The target was an ATP-dependent zinc protease from a Bdellovibrionales bacterium, or possibly one domain of it: MKKKPEKGILGWREIIAIPTLGIKQINVKVDTGAQTSALHVTNLKVKKRGRTKFAYFRVHPKQKSSLPIIETKAKIKDFRRIRSSNGIVSERPVIDVDIVIGQNKFQIELNLVNRDLMGYRMLLGRSAMKGRYLVDSGKSYQQSKHRKKRKKHI

The starting binder was a nanobody: QVQLVESGGGLVQPGGSLRLSCAASGSTVSDFPMGWYRQAPGKQRELVAHIALDGETRYADSVKGRFTISRDNAKNTVYLQMNSLKPEDTAVYYCNEALFIRVGSSLVGLPAYGSWGQGTQVTVSS

This is the structural model for those sequences.
């Protein structure tokens, strides 16, 4: 019987990339209370091109800085009613994105929300972790230790 | 099919002015963030001016204060007014849908989607 690969370990927070959106680094809080991952966006506009809807939005990946600002777009997969951890339900656009956690690249669904996520720009939900990761609630950056170092550019 | 046709380039003396036009067909310029890019020989294409869906504008440091991007929805056209032209502004100028990353004072264009037009040549020479 072949041994299955062991699941990776996430800390309760990580730093990831979202290449589909042009995001090289973003802090994520792991949220096992949420089914679907969420991204805090600003300036959200929905535009139609033929039968396809696109979301145009901005992301501010750094939580305590006005820079960088990333203006980007994504095809809207659908709109879903999504309950936050505090019980509030809202209808949100949902997109597919590739994410990079450590050395792993895979696709997830990501809902777009125009409200702060308690100081985080992104929450990583259960669907992104199922079959891939266990969560160590007592540790940080288990998949992103090297990404903690920020390069200074002047 | 969206088609963008650049015009208004030419030969001009340093300190002169030109107004570039980008006429669109097959789409409405107010439905997309738009930008002007330029490419000098041997250099990569760079975003120099950007206009957002809400009309907010942004410029590369090298052209700030001298160039103005605008759009005229009635004519479905995007413009670049270029004043106080310098020899280093010599390039082929292109318009396209434009997304951006702003890092400090720098404006970096993300890859444009779709195809590029032929552009319009601007030459600043004494």
């Amino acid at each position: 019987m072949k041994k299955k690969p062991e699941k990776g370990i996430l800390g309760w927070r990580e730093i990831i990339a979202i290449p589909t959106l042009g995001i090289k680094q973003i802090n994520v809080k792991v949220d096992t209370g949420a089914q679907t991952s969420a991204l805090h966006v600003t300036n959200l506009k929905v535009k139609k091109r033929g039968r396809t809807k696109f979301a145009y939005f901005r992301v501010h990946p750094k939580q305590k800085s006005s820079l960088p600002i990333i203006e980007t777009k994504a095809k809207i997969k659908d709109f879903r009613r999504i309950r936050s951890s505090n019980g509030i339900v809202s209808e949100r656009p949902v997109i597919d994105v590739d994410i990079v956690i450590g050395q792993n690249k895979f696709q997830i669904e990501l809902n777009l929300v125009n409200r702060d996520l308690m100081g985080y720009r992104m929450l990583l939900g259960r669907s992104a972790m199922k079959g891939r990761y266990l969560v160590d609630s007592g540790k940080s950056y288990q998949q992103s230790k090297h990404r903690k170092k920020r390069k200074k550019h002047i | 099919q969206v088609q963008l046709v650049e015009s208004g380039g030419g030969l001009v003396q340093p300190g002169g002015s030109l107004r570039l036009s980008c006429a669109a067909s097959g789409s409405t310029v107010s439905d997309f963030p738009m930008g002007w890019y330029r490419q000098a020989p041997g250099k990569q294409r760079e975003l120099v001016a950007h206009i957002a869906l809400d009309g907010e504008t942004r410029y590369a440091d090298s052209v700030k204060g001298r160039f103005t991007i605008s759009r005229d929805n009635a004519k479905n056209t995007v413009y670049l007014q270029m004043n106080s032209l310098k020899p280093e502004d010599t390039a082929v100028y292109y318009c396209n849908e434009a997304l951006f990353i702003r890092v400090g004072s720098s404006l970096v264009g993300l890859p444009a989607y779709g195809s590029w037009g032929q552009g319009t040549q601007v030459t600043v020479s004494s």

The site centered on target strands carrying Lys45, Lys47, Arg49, Tyr56, Arg58 and the stretch from Ile69 to Lys73. The nanobody met this largely basic surface with Asp31, Glu56 and Glu97, while its CDR3 backbone hydrogen-bonded to target Ile69 and Glu71. Numbering is sequential along each chain and follows no antibody scheme. All structures and binding effects here came from computation rather than measurement. Each mutant was built on and compared with the best design so far, called the reference.

H50L, in CDR2, was strongly disfavored by the calculation. His50 had hydrogen-bonded to target Glu71, and the mutant could not be placed reliably on the target. Leucine offers a carboxylate no polar partner, which may explain the loss.

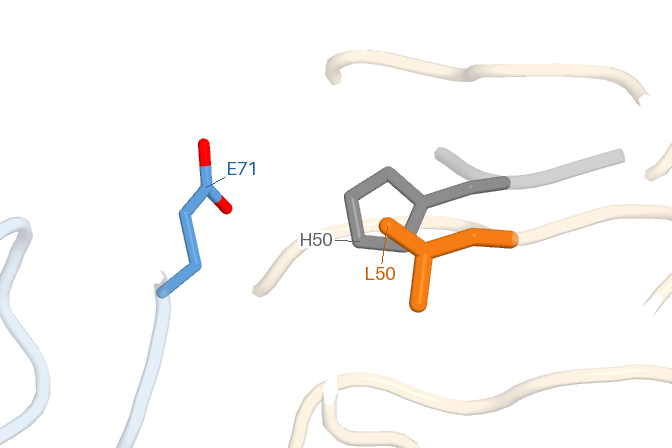
H50L beside target Glu71, with the old side chain gray, the new one orange and the target blue. Each close-up shows one of several predicted models, with close polar atoms joined by dashes; some don't hold up in repeat predictions, and the text doesn't count them.

The calculation favored V103I with Y113T, both in CDR3, and this pair entered the reference. Ile103 only grazed target Pro68, as valine had, and Thr113 kept little of the tyrosine's contact with target Lys73. Elsewhere, binder Phe100 reached target Arg58, while binder Glu97 lost its salt bridge to target Arg49. These mixed changes did not clearly explain the gain.

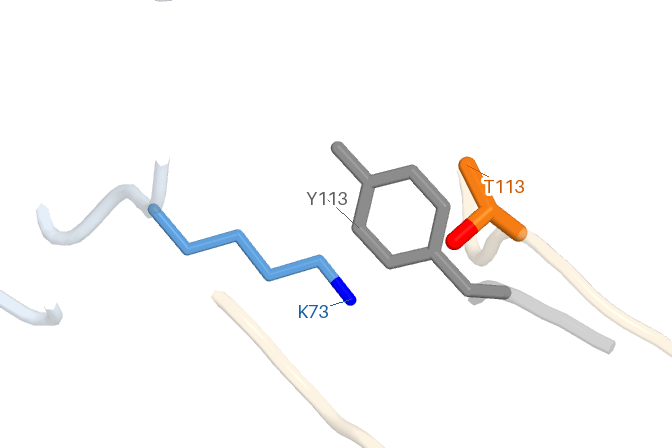
Y113T beside target Lys73.

P33H combined with L99F was heavily disfavored. Pro33 in CDR1 and Leu99 in CDR3 had both rested against target Tyr56, with the leucine also spanning target Glu71 to Lys73. No dependable complex emerged. Larger rings may have crowded this patch, though neither mutation was tested alone.

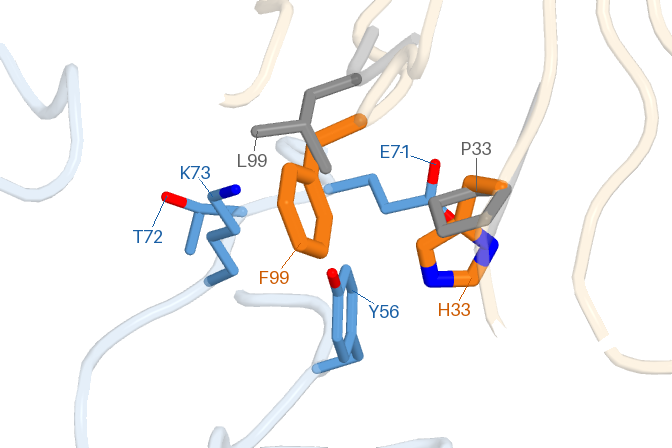
P33H and L99F laid onto the reference pose, with target Tyr56, Glu71, Thr72 and Lys73.

A98H, in CDR3, was disfavored by a wide margin. Ala98 had made only glancing contact with target Glu71, yet the mutant's placement became uncertain. Histidine may have needed more room than the base of the loop allowed.

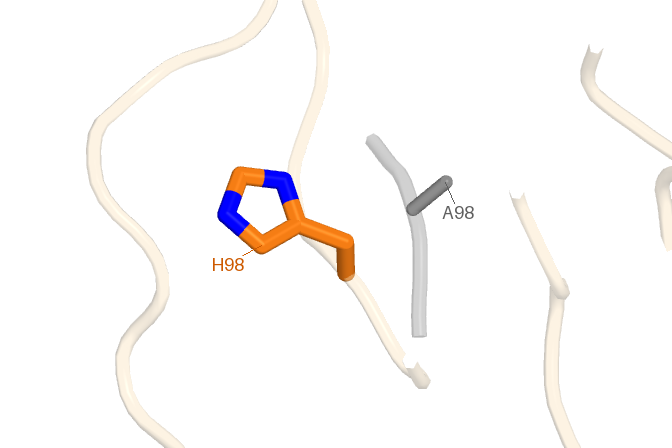
A98H laid onto the reference pose, with no target residue near enough to draw.

Next came E56F with R102V, which the calculation strongly disfavored. Phe56 in CDR2 gave up the glutamate's salt bridge to target Arg58, whereas Val102 preserved the contact with target Leu67 and the backbone bond to Ile69. Binder Phe100 lost its packing against target Arg58 and Ile69, and new polar contacts from binder Asp54 and Glu97 evidently did not compensate. Losing the charge pair was a plausible cause, but it was not isolated.

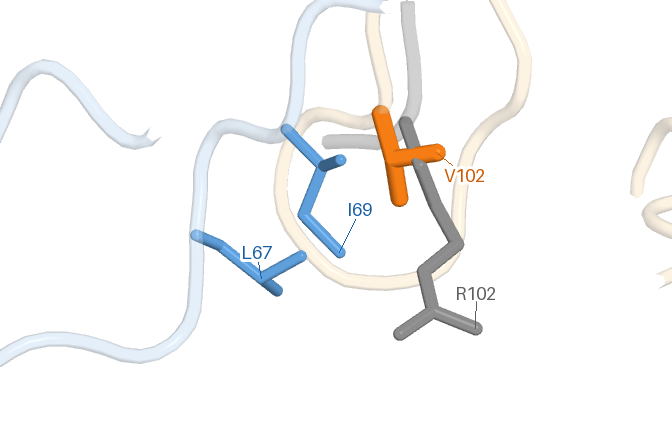
R102V beside target Leu67 and Ile69.

L99S together with I103T was disfavored. Of the target residues Leu99 had covered, the small, polar serine retained only Thr72, and binder His50 lost its hydrogen bond to target Glu71. Thr103 remained as marginal to target Pro68 as isoleucine had been, so lost packing at position 99 seemed the likelier cause.

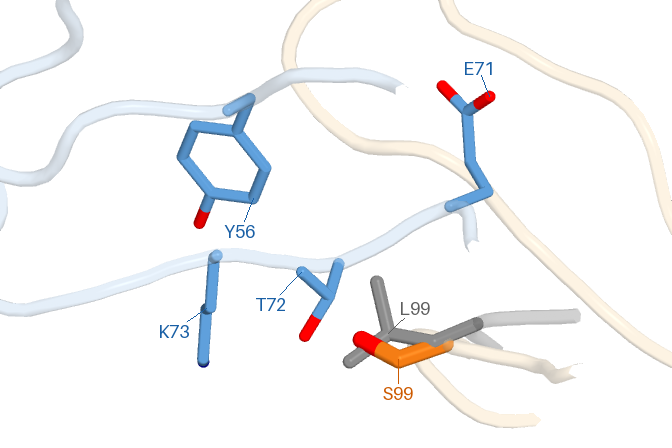
L99S with target Tyr56, Glu71, Thr72 and Lys73.

In CDR1, the single mutation F32L was disfavored by the calculation. Phe32 had lain against target Arg49, while leucine merely brushed that residue and Tyr56. A flat aromatic face probably suited the arginine better than a shorter, branched side chain did.

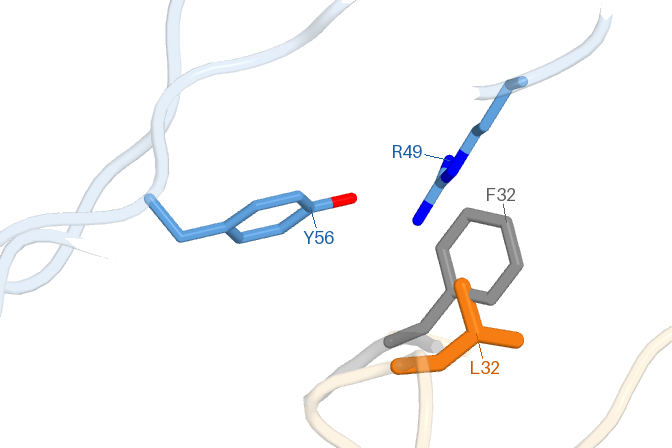
F32L near target Arg49 and Tyr56.

R102L plus I103F was favored, and both mutations were carried forward. Leu102 kept the contact with target Leu67 and the backbone bond to Ile69, and now packed against Ile69 as well. Phe103 settled onto target Pro68, which isoleucine had hardly reached. Better nonpolar coverage of this hydrophobic stretch was a reasonable explanation, although the credit could not be divided.

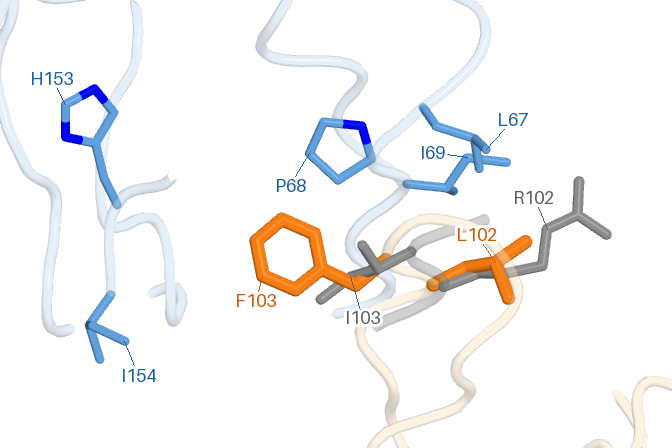
R102L and I103F with target Leu67, Pro68, Ile69, His153 and Ile154.

The calculation favored L110Q, in CDR3, making this mutant the new reference. Leu110 had sat loosely near target Leu21 and Ile70 to Thr72. Glutamine hydrogen-bonded to the backbone of target Glu71, and the backbone of binder Phe100 gained a further bond to the same residue, although binder Thr113 lost contact with target Lys73. The amide apparently satisfied a polar group that leucine could not.

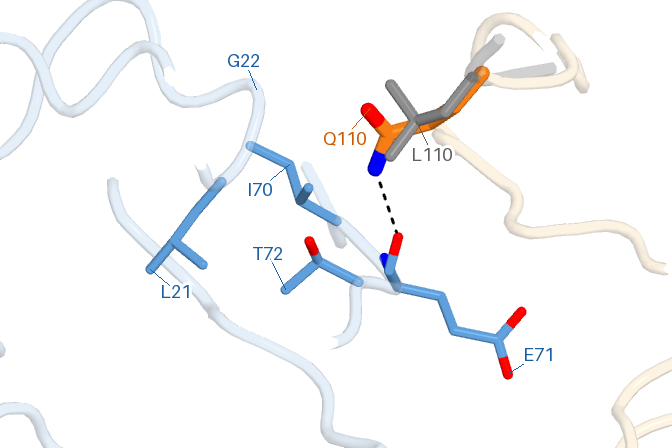
L110Q among target Leu21, Gly22, Ile70, Glu71 and Thr72.

A mutant carrying R58P and E97D was disfavored. Proline removed a like-charge approach between binder Arg58 and target Arg58, but it may also have strained the binder's backbone. Aspartate, one methylene shorter than Glu97, lost the hydrogen bond and packing with target Tyr56 and the salt bridge to Lys73. Binder Asp54 gained bonds to target Arg58 and Asn43 without rescuing the result. Reach at position 97 may therefore have mattered along with charge.

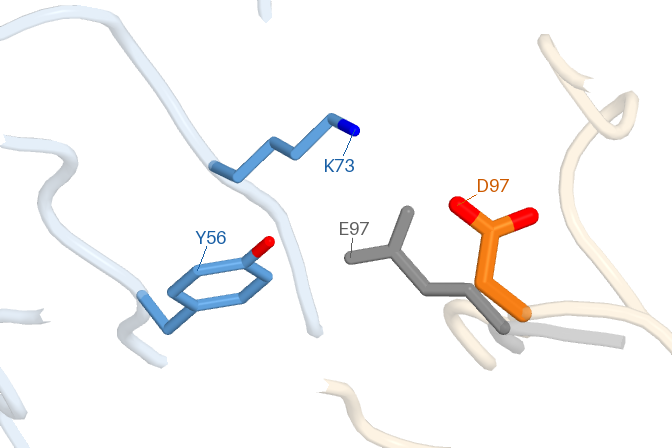
E97D near target Tyr56 and Lys73.

Pairing H50Q with E97F was sharply disfavored, and no convincing binding arrangement was found. Phenylalanine could not reproduce the polar bonds from Glu97 to target Tyr56 and Lys73, and glutamine may have been a poor substitute for His50 at target Glu71. Either mutation, or both, could have been responsible.

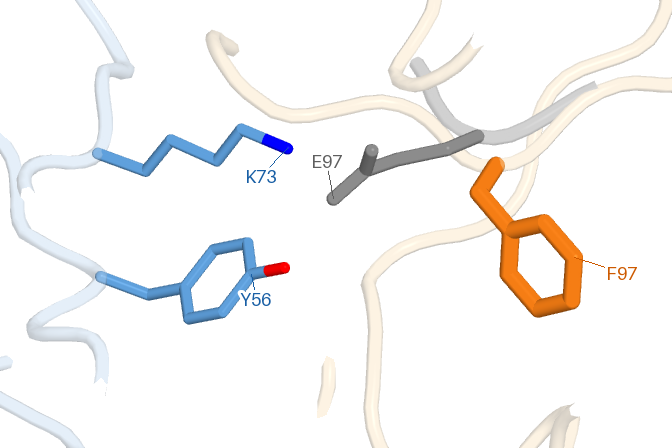
E97F laid onto the reference pose, with target Tyr56 and Lys73.

F103V and Q110L restored two starting residues, a combination the calculation disfavored. Valine gave up the ring's packing against target Pro68 and Ile154, and leucine lost the bond to the target Glu71 backbone. Binder Phe100 also lost its extra bond to Glu71 and its contact with target Ile69. This agreed with the earlier gain from Gln110 alone, while leaving the share of Phe103 unresolved.

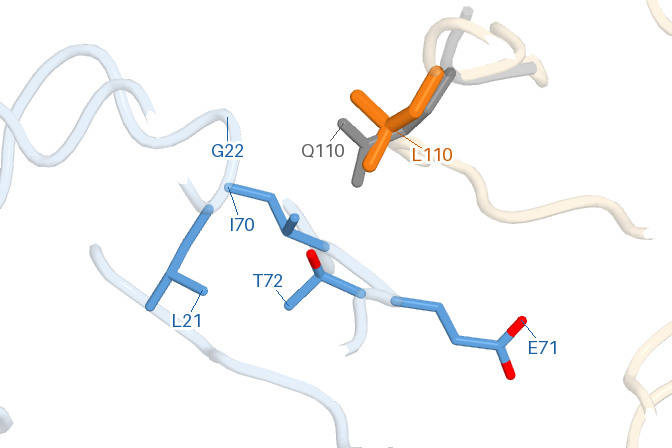
Q110L among target Leu21, Gly22, Ile70, Glu71 and Thr72.

Within CDR2, A52W with E56A was strongly disfavored, leaving no trustworthy model of the complex. Ala52 had been just within reach of target Arg58 and Glu71, where tryptophan may have been too bulky. Alanine at position 56 also removed the acid that had paired with target Arg58.

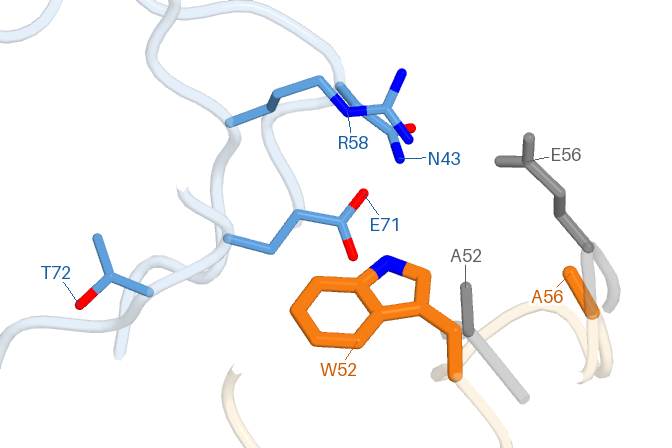
A52W and E56A with target Asn43, Arg58, Glu71 and Thr72.

The calculation heavily disfavored P33E with E56S, and the binding geometry was unresolved. Glutamate put a charge where Pro33 had met the ring of target Tyr56, and serine could not maintain the salt bridge to target Arg58. Every mutant that replaced Pro33 or Glu56 fared badly, though always with a second mutation present.

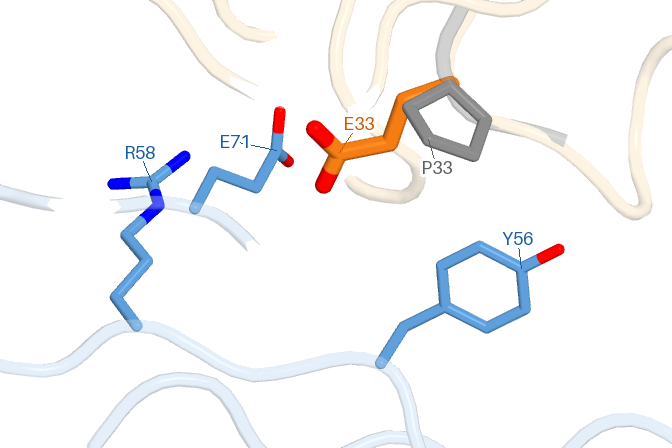
P33E laid onto the reference pose, with target Tyr56, Arg58 and Glu71.

L53F, in CDR2, was neither favored nor disfavored to any clear degree, so the reference kept leucine. Both side chains lay against target Lys45, Lys47 and Tyr56, suggesting that either supplied enough nonpolar surface there.

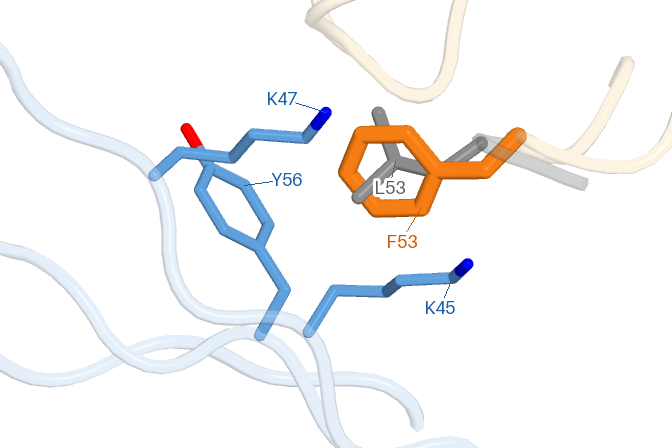
L53F beside target Lys45, Lys47 and Tyr56.

The best design overall carried R102L, V103F, L110Q and Y113T, and the calculation strongly favored it over the start: QVQLVESGGGLVQPGGSLRLSCAASGSTVSDFPMGWYRQAPGKQRELVAHIALDGETRYADSVKGRFTISRDNAKNTVYLQMNSLKPEDTAVYYCNEALFILFGSSLVGQPATGSWGQGTQVTVSS

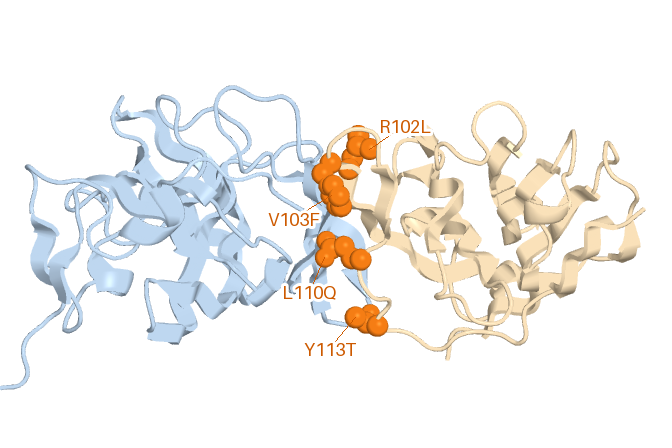
The final complex, with the target pale blue, the binder pale orange and the side chains changed from the start as orange spheres.

Against this target, the predictions favored a CDR3 whose backbone paired with target Ile69 and Glu71, supported by hydrophobic side chains from binder Leu99 through Phe103 and an amide at position 110. They also favored keeping an aromatic ring at binder position 32 against target Arg49, histidine at 50 for target Glu71, and glutamates at 56 and 97 for target Arg58 and Lys73. Binder Asp31 paired with target Lys47 but was never varied, and position 53 accepted either leucine or phenylalanine. The predictions argued against enlarging binder Ala98 and, less certainly because the mutations came in pairs, against replacing Pro33 or Leu99, adding bulk at Ala52, neutralizing either glutamate or shortening Glu97.